A single tryptophan, set in a loop of the target, is the landmark of this site: more residues of the starting nanobody gather around it than around any other. The target is a glucosidase 2 subunit beta-like protein from Euteleostomi. All structures and binding effects described here are computed predictions, not experimental findings.

Target sequence: MLFCTLTVLAAEETRDDYRLTEKHLYQIKEDIRKLEEELSMDFGPHHEFVFMHRECYEITNEYVYKICPFHKVTQKSKQGGMETLLGVWGSWAGSEENKYSMMKFEDGAPCWQGPYRSVQVKLLCGEQTAVMSSAEPSHCEYLFELQTPAACNQPAPALKHEEL

Starting nanobody: QVQLVESGGGLVQAGGSLKVSCAASGRAFSELNTAWFRQAPGKEREFVSGISDTGYTFYADSVKGRFTISRDNTKNTVSLQMDSLKPEDTAVYYCAAIDPDSSPSPDPDDMSYWGQGTQVTVSS

Predicted complex (target, then binder):
Amino acid sequence: MLFCTLTVLAAEETRDDYRLTEKHLYQIKEDIRKLEEELSMDFGPHHEFVFMHRECYEITNEYVYKICPFHKVTQKSKQGGMETLLGVWGSWAGSEENKYSMMKFEDGAPCWQGPYRSVQVKLLCGEQTAVMSSAEPSHCEYLFELQTPAACNQPAPALKHEEL
Amino acid sequence: QVQLVESGGGLVQAGGSLKVSCAASGRAFSELNTAWFRQAPGKEREFVSGISDTGYTFYADSVKGRFTISRDNTKNTVSLQMDSLKPEDTAVYYCAAIDPDSSPSPDPDDMSYWGQGTQVTVSS
Repeated sequence: MLFCTLTVLAAEETRDDYRLTEKHLYQIKEDIRKLEEELSMDFGPHHEFVFMHRECYEITNEYVYKICPFHKVTQKSKQGGMETLLGVWGSWAGSEENKYSMMKFEDGAPCWQGPYRSVQVKLLCGEQTAVMSSAEPSHCEYLFELQTPAACNQPAPALKHEEL
Repeated sequence: QVQLVESGGGLVQAGGSLKVSCAASGRAFSELNTAWFRQAPGKEREFVSGISDTGYTFYADSVKGRFTISRDNTKNTVSLQMDSLKPEDTAVYYCAAIDPDSSPSPDPDDMSYWGQGTQVTVSS
């Protein structure tokens, strides 16, 4: 009786240690995957936009809109409830002169008599990072303006030196 | 829970005008896609006109240029102004609504909420 009980307790303790080790391995693998994803993202030539990663910015208009750069854009009723996906992070979509002037999010929720929802976020120079406006200029194609200090940097300009 | 109530149906001469309205309780029309359907005796229910949660409007080809859908957010109503009415427009007109992300088309089978309908009769 006592010997069998001690053997069972030792086996249970070994299984618990194995389960804890498996959980740690899973967490480490997830951490590696997340870091590799971050390393592949384009946060700007000097990483100006990395501070926005895993942040979200809101504006309330007809809905509560939530813009999470490099992740997704959603809306929900002002009374609460479930979020509707407006778009998933796609790419920088700015002009030839500054590709970082516009973000593009695509593959949002189905749209009634329209394309699948998509979002453009125009970046503007400002003292704080905040969503300044929301619009739907084409059916289920949304436009937001996001001000941020990170958008105040000009493309590398010609040296205008030469004081003297 | 959304309740829809139509009003404004009646008898009108061909070439005349009529306005039907739909009032909602429980949710704002600004958070719903709303459509008018109609059903003549012995026929299937057909799409007439729709307005999206954000105000985009749609019309069946048979009513374009004659019907105008509109929404009043302060009264929480959707209205259909019907001009140049024809005997072929005679039907029961139904107000219907659906969540904006539930379906890509105004199929009657996809609508979540329905009114009881209002009769529109266009005489020769």

Numbering runs sequentially along each chain, with no antibody scheme. The tryptophan is target W112, and binder residues N33, A35, F58, P106 and M111 rest against it. Elsewhere, CDR1 meets target Y63 and S77, CDR2 meets target Y63 and the E136 to H139 loop, and CDR3 forms hydrogen bonds with target T84, W112, Q113 and R117. Each mutant is built on, and compared with, the baseline, meaning the best design so far.

## Mutant 1: P104E

P104E in CDR3 brings a large predicted loss. The proline's backbone hydrogen-bonds to the backbone of target Q113, whereas the mutant cannot be placed reliably on the target. Glutamate could in principle make the same bond, so its charge or longer side chain may be the difficulty.

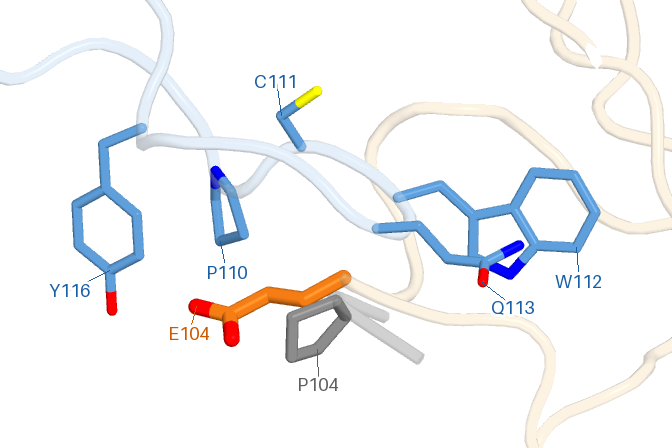
P104E laid onto the baseline pose, with the old side chain gray, the new one orange, and target residues including W112 and Q113 blue. Throughout, dashed lines are the polar contacts of just the one model drawn; a bond that most other predictions lack is treated as absent in the text.

## Mutant 2: E31F

The calculation strongly disfavors E31F in CDR1. The glutamate lies against target Y63 and hydrogen-bonds to target S77. Phenylalanine has no polar group to keep that bond, which may be why no dependable binding geometry emerges.

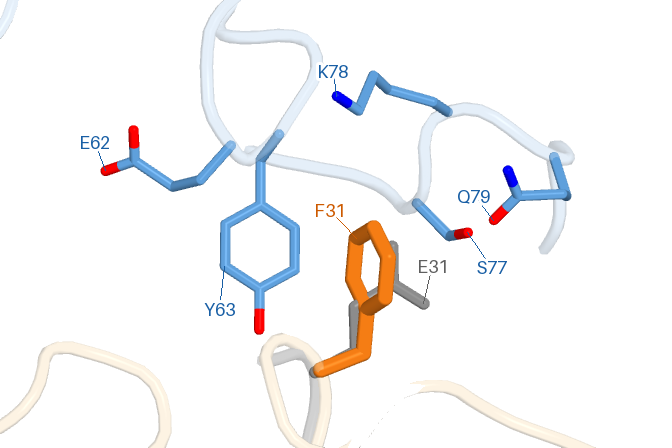
E31F laid onto the baseline pose, with target Y63, S77 and K78.

## Mutant 3: S30I

S30I, also in CDR1, gives a large predicted loss. The serine only grazes target Y63, yet with isoleucine the nanobody's placement becomes uncertain. So faint a contact does not explain the result.

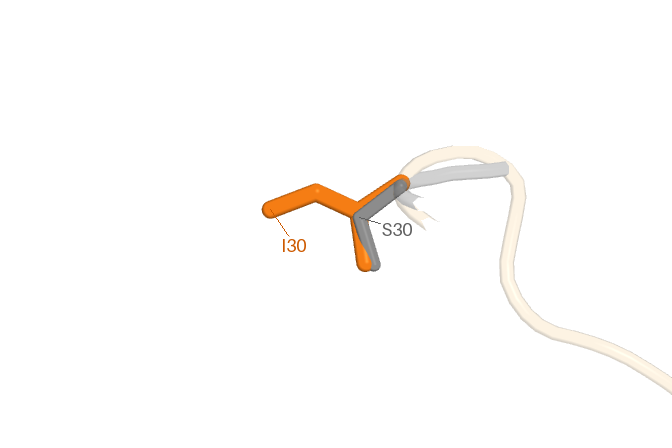
S30I laid onto the baseline pose, with no target residue near enough to draw.

## Mutant 4: F58M

F58M in CDR2 is strongly disfavored. The phenylalanine ring sits against target W112, Q113 and H139, linking two loops of the site. Methionine is hydrophobic too, but its flexible chain may support those loops less well, and the mutant finds no convincing fit.

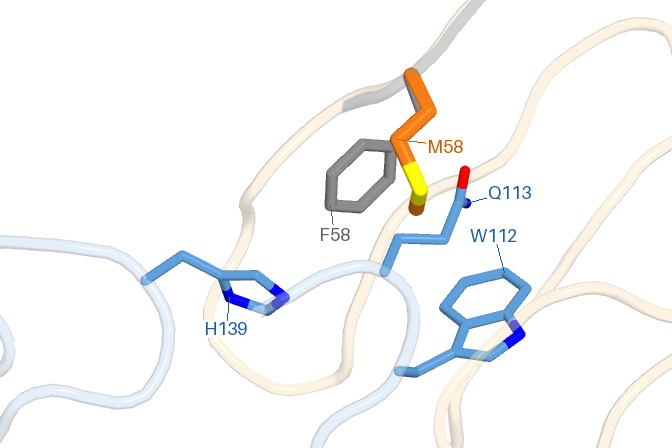
F58M laid onto the baseline pose, with target W112, Q113 and H139.

## Mutant 5: T54F

With T54F in CDR2, the predicted loss is large. Threonine touches target E136 and hydrogen-bonds to it, while the mutant has no trustworthy pose. A bulky ring that cannot donate a conventional hydrogen bond is probably a poor neighbor for this carboxylate.

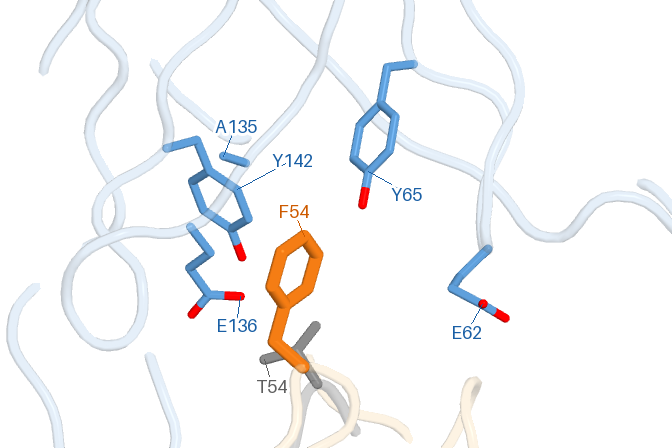
T54F with target E62, Y65, E136 and Y142.

## Mutant 6: F58M/P104S

Pairing F58M in CDR2 with P104S in CDR3 produces a large predicted loss. The complex is too uncertain to show what becomes of the ring's packing on target W112, Q113 and H139, or of the proline's backbone bond to Q113. Because F58M is already disfavored alone, this says little about serine.

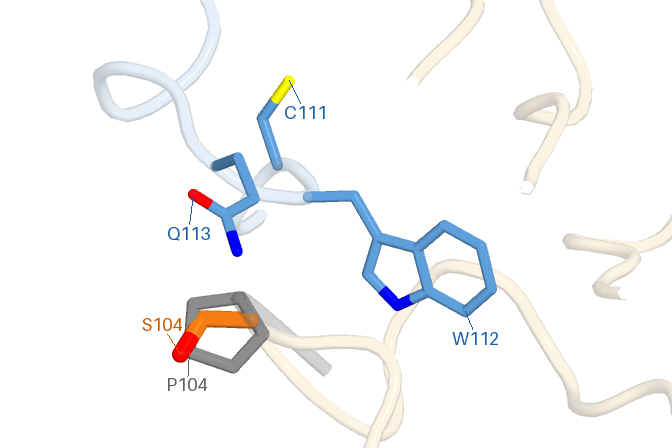
P104S with target C111, W112 and Q113.

## Mutant 7: T54K/P100I

Pairing T54K in CDR2 with P100I in CDR3 produces a predicted gain. Where threonine engages only target E136, lysine forms salt bridges with target E62 and E136, lies along both and Y63, and hydrogen-bonds to target Y65. A long, positive side chain appears well matched to this acidic patch.

Binder I100 keeps the proline's backbone hydrogen bond to target R117 and adds packing against target Y63, although binder D101 loses its hold on target T84. Neither mutation is tested alone, so the credit belongs to the pair. Both enter the baseline.

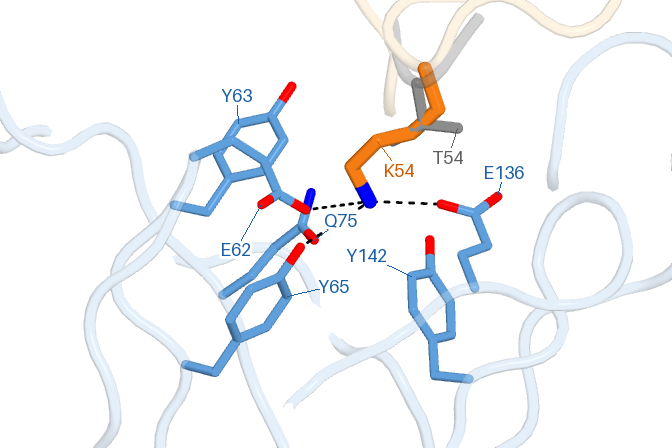
T54K with target E62, Y63, Y65 and E136.

## Mutant 8: S30N/D101W

S30N/D101W, spanning CDR1 and CDR3, is strongly disfavored by the calculation. In the baseline, the serine brushes target Y63 and the aspartate skims target T84, A109, P110 and R117. The mutant yields no reliable complex. Tryptophan may be too bulky here, but its effect cannot be separated from that of S30N.

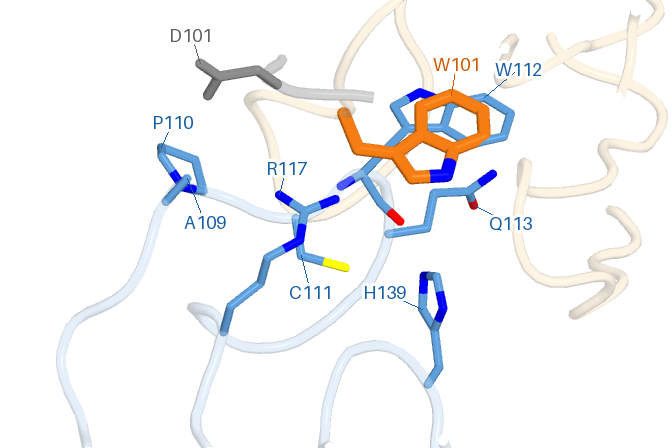
D101W laid onto the baseline pose, with target A109, P110, W112 and R117.

## Mutant 9: S102R

S102R in CDR3 is favored by the calculation. The serine lightly touches target P110, and the arginine has no lasting target contact at all. Nearby, binder D101 recovers its hydrogen bond and packing with target T84. Meanwhile, binder Y56 loses a bond to the backbone of target P137, and binder I100 leaves target Y63.

The arginine may act indirectly through the shape of CDR3, though these mixed changes do not clearly explain the gain. S102R joins T54K/P100I in the baseline.

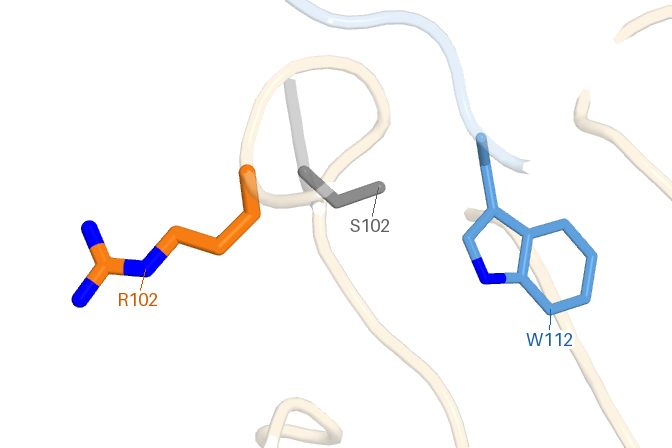
S102R with target W112.

## Mutant 10: Y56H/S103L

A large predicted loss follows from Y56H/S103L. The CDR2 tyrosine hydrogen-bonds to the backbone of target E136 and rests on target S138 and H139, while the CDR3 serine just reaches target P110, C111 and W112. The mutant's placement is unresolved. Histidine may be too short to replace the tyrosine, but leucine could also contribute.

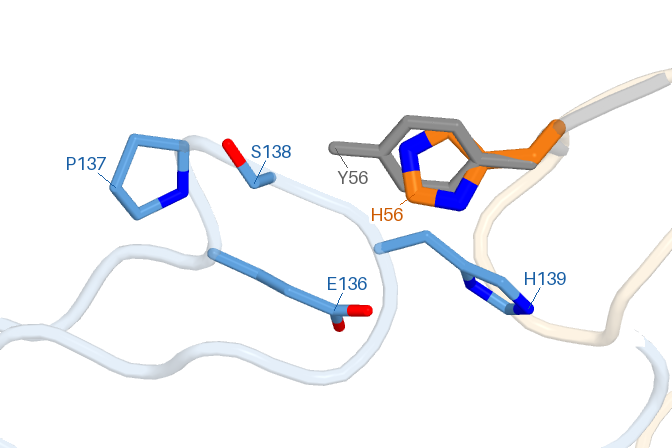
Y56H laid onto the baseline pose, with target E136, P137, S138 and H139.

## Mutant 11: D53W/I98L

D53W/I98L is heavily disfavored. The CDR2 aspartate hydrogen-bonds to target Y63, and the CDR3 isoleucine sits at the fringe of target W112. No credible pose survives the double change. Tryptophan removes the carboxylate and adds considerable bulk, a plausible cause that is not isolated from I98L.

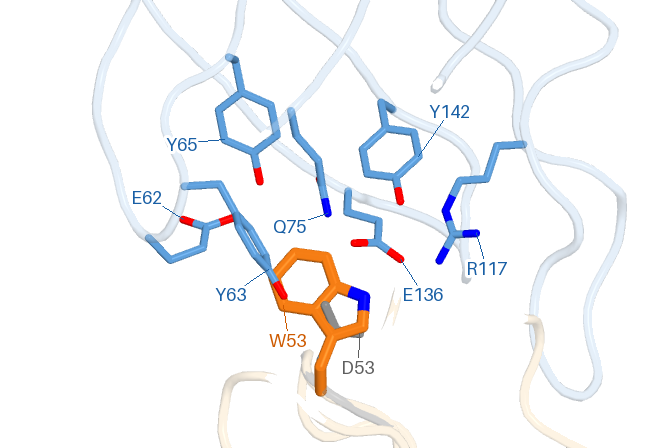
D53W laid onto the baseline pose, with target Y63, Y65, R117 and E136.

## Mutant 12: I98V

I98V alone causes a large predicted loss. Removing one carbon from this CDR3 side chain ends its marginal contact with target W112, and binder D101 loses both its hydrogen bond and its packing with target T84. The isoleucine may help position the loop in this baseline, since its direct contact seems too slight to account for the effect.

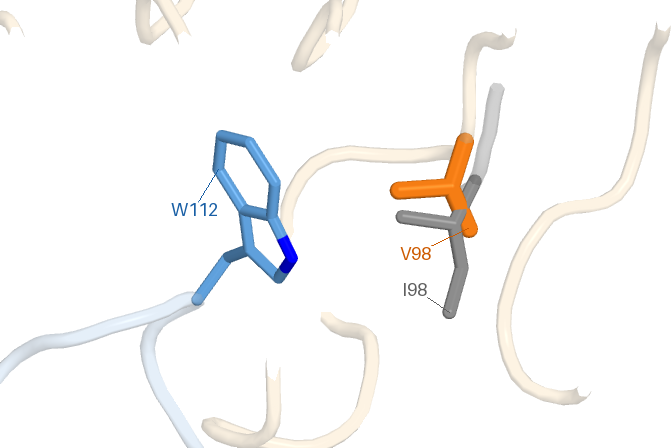
I98V with target W112.

## Mutant 13: E31F/I98Y

For E31F/I98Y, the predicted loss is again large. The CDR1 glutamate lies against target Y63 and S77 and hydrogen-bonds to the latter, while the CDR3 isoleucine grazes target W112. With two aromatic replacements, the model settles on no clear arrangement. E31F is disfavored alone on the starting design, so the tyrosine's share is unknown.

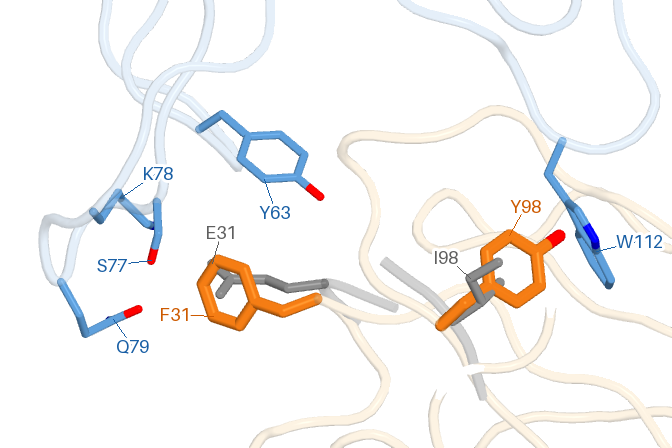
E31F/I98Y laid onto the baseline pose, with target Y63, S77 and W112.

## Mutant 14: S52H

S52H in CDR2 is sharply disfavored by the calculation. The serine makes only glancing contact with target H139, and the histidine mutant cannot be positioned with confidence. There may be too little room for a ring, as a lightly contacting residue does not necessarily have free space around it.

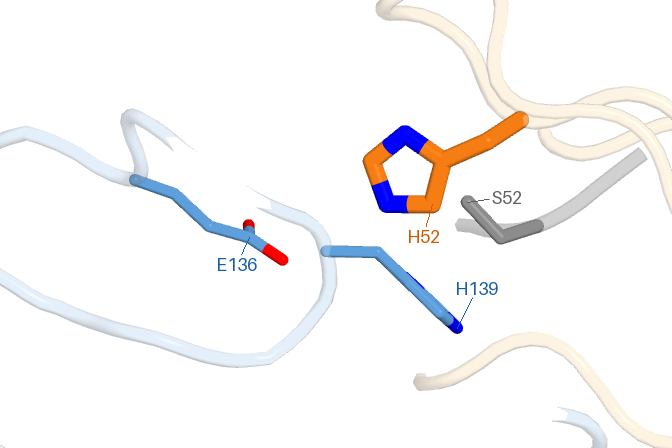
S52H with target E136 and H139.

## Mutant 15: F29L/P104G

F29L/P104G yields a predicted gain. Neither phenylalanine nor leucine at CDR1 position 29 holds a steady contact with the target, and glycine in CDR3 preserves the proline's backbone bond to target Q113.

The contacts therefore leave the gain unexplained. Glycine may let the loop relax, or leucine may alter packing within the nanobody. Both mutations are carried into the baseline.

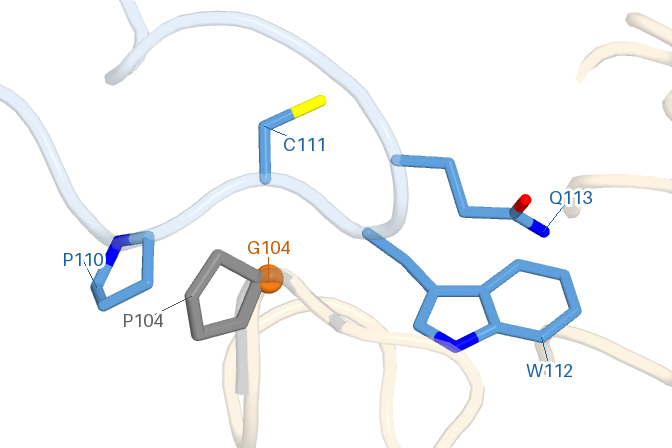
P104G with target P110, C111, W112 and Q113.

## Mutant 16: G50N/S103Q

G50N/S103Q results in a predicted loss. The CDR2 glycine scarcely meets target W112, whereas asparagine presses against it and hydrogen-bonds to target Q113. In CDR3, glutamine replaces the serine's faint contacts with packing on target P110 and Y116 and a hydrogen bond to Y116. Binder R102 also gains a backbone bond with target W112.

However, binder F58 and framework residue F47 both lose their packing on target W112, as binder D101 does on target T84. The new contacts seem to displace more valuable ones, and the baseline stands.

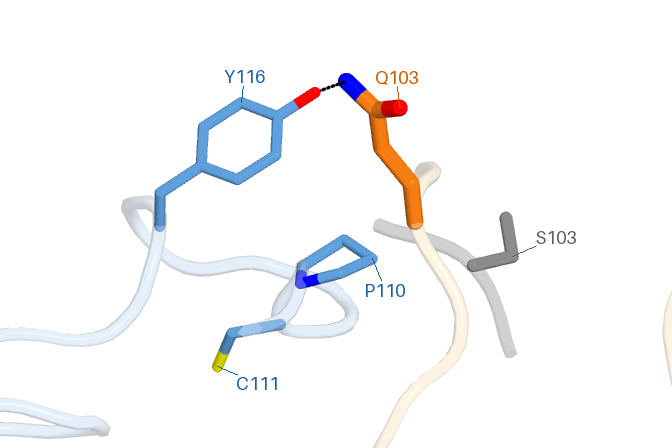
S103Q with target P110, C111 and Y116.

## Mutant 17: F58I/I98V

F58I/I98V leaves predicted binding essentially unchanged. In CDR2, isoleucine keeps the ring's contacts with target W112 and Q113 but not H139. In CDR3, valine packs against target W112, which I98 only grazes, and binder I100 gains contact with target T84. In exchange, binder F47 comes away from target W112, and target E136 loses its packing with binder K54 and its backbone bond with binder Y56.

Since I98V alone is strongly disfavored, its effect apparently depends on the residue at binder position 58. Neither mutation is kept.

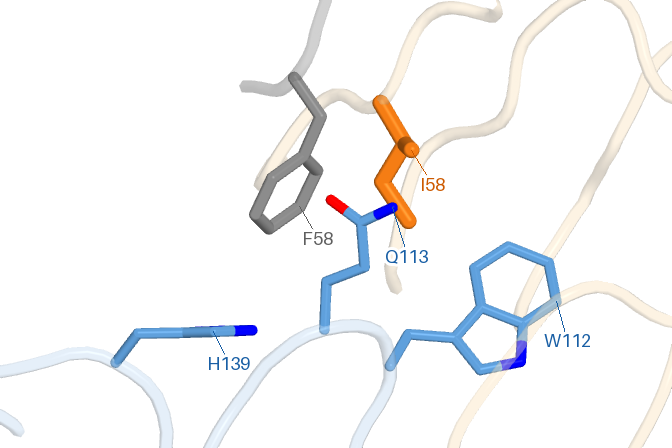
F58I with target W112, Q113 and H139.

## The resulting design

The best design carries F29L/T54K/P100I/S102R/P104G. It shows a large predicted gain over the start, and its interface is modelled with confidence.

Final sequence: QVQLVESGGGLVQAGGSLKVSCAASGRALSELNTAWFRQAPGKEREFVSGISDKGYTFYADSVKGRFTISRDNTKNTVSLQMDSLKPEDTAVYYCAAIDIDRSGSPDPDDMSYWGQGTQVTVSS

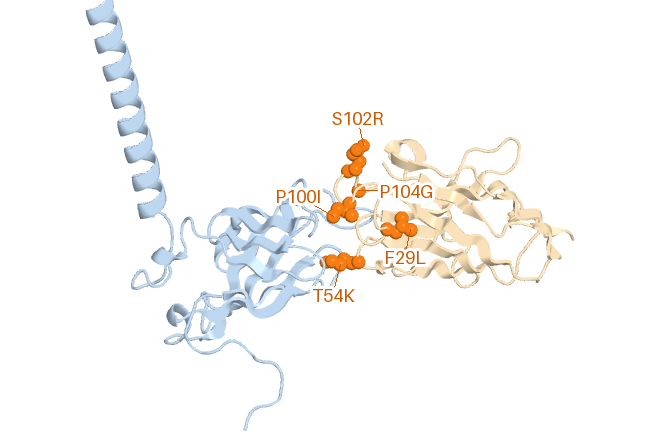
The whole final complex, with the target pale blue, the binder pale orange, and side chains that differ from the start as orange spheres.

## What this target wants from a binder

The predictions favor a close, largely hydrophobic cradle for target W112, supplied by binder N33, A35, F47, F58 and P106. Binder positions 58 and 98 are best chosen together: phenylalanine with isoleucine performs about as well as isoleucine with valine.

Around that cradle, they favor matched polar groups. Binder K54, introduced together with I100, bridges target E62 and E136. The binder's acidic E31 and D53 hydrogen-bond to target S77 and Y63 respectively, and binder Y56 reaches the backbone of the target's E136 loop.

CDR3 bonds largely through its backbone, with binder positions 100, 104 and 105 meeting target R117, Q113 and W112. Arginine at 102 and the L29/G104 pair are favored without new direct contacts, which suggests that loop shape matters.

The predictions argue against phenylalanine at binder positions 31 or 54, isoleucine at 30, histidine at 52, methionine at 58, glutamate at 104, and valine at 98 on its own. They also discourage adding hydrogen bonds at the expense of the packing around target W112.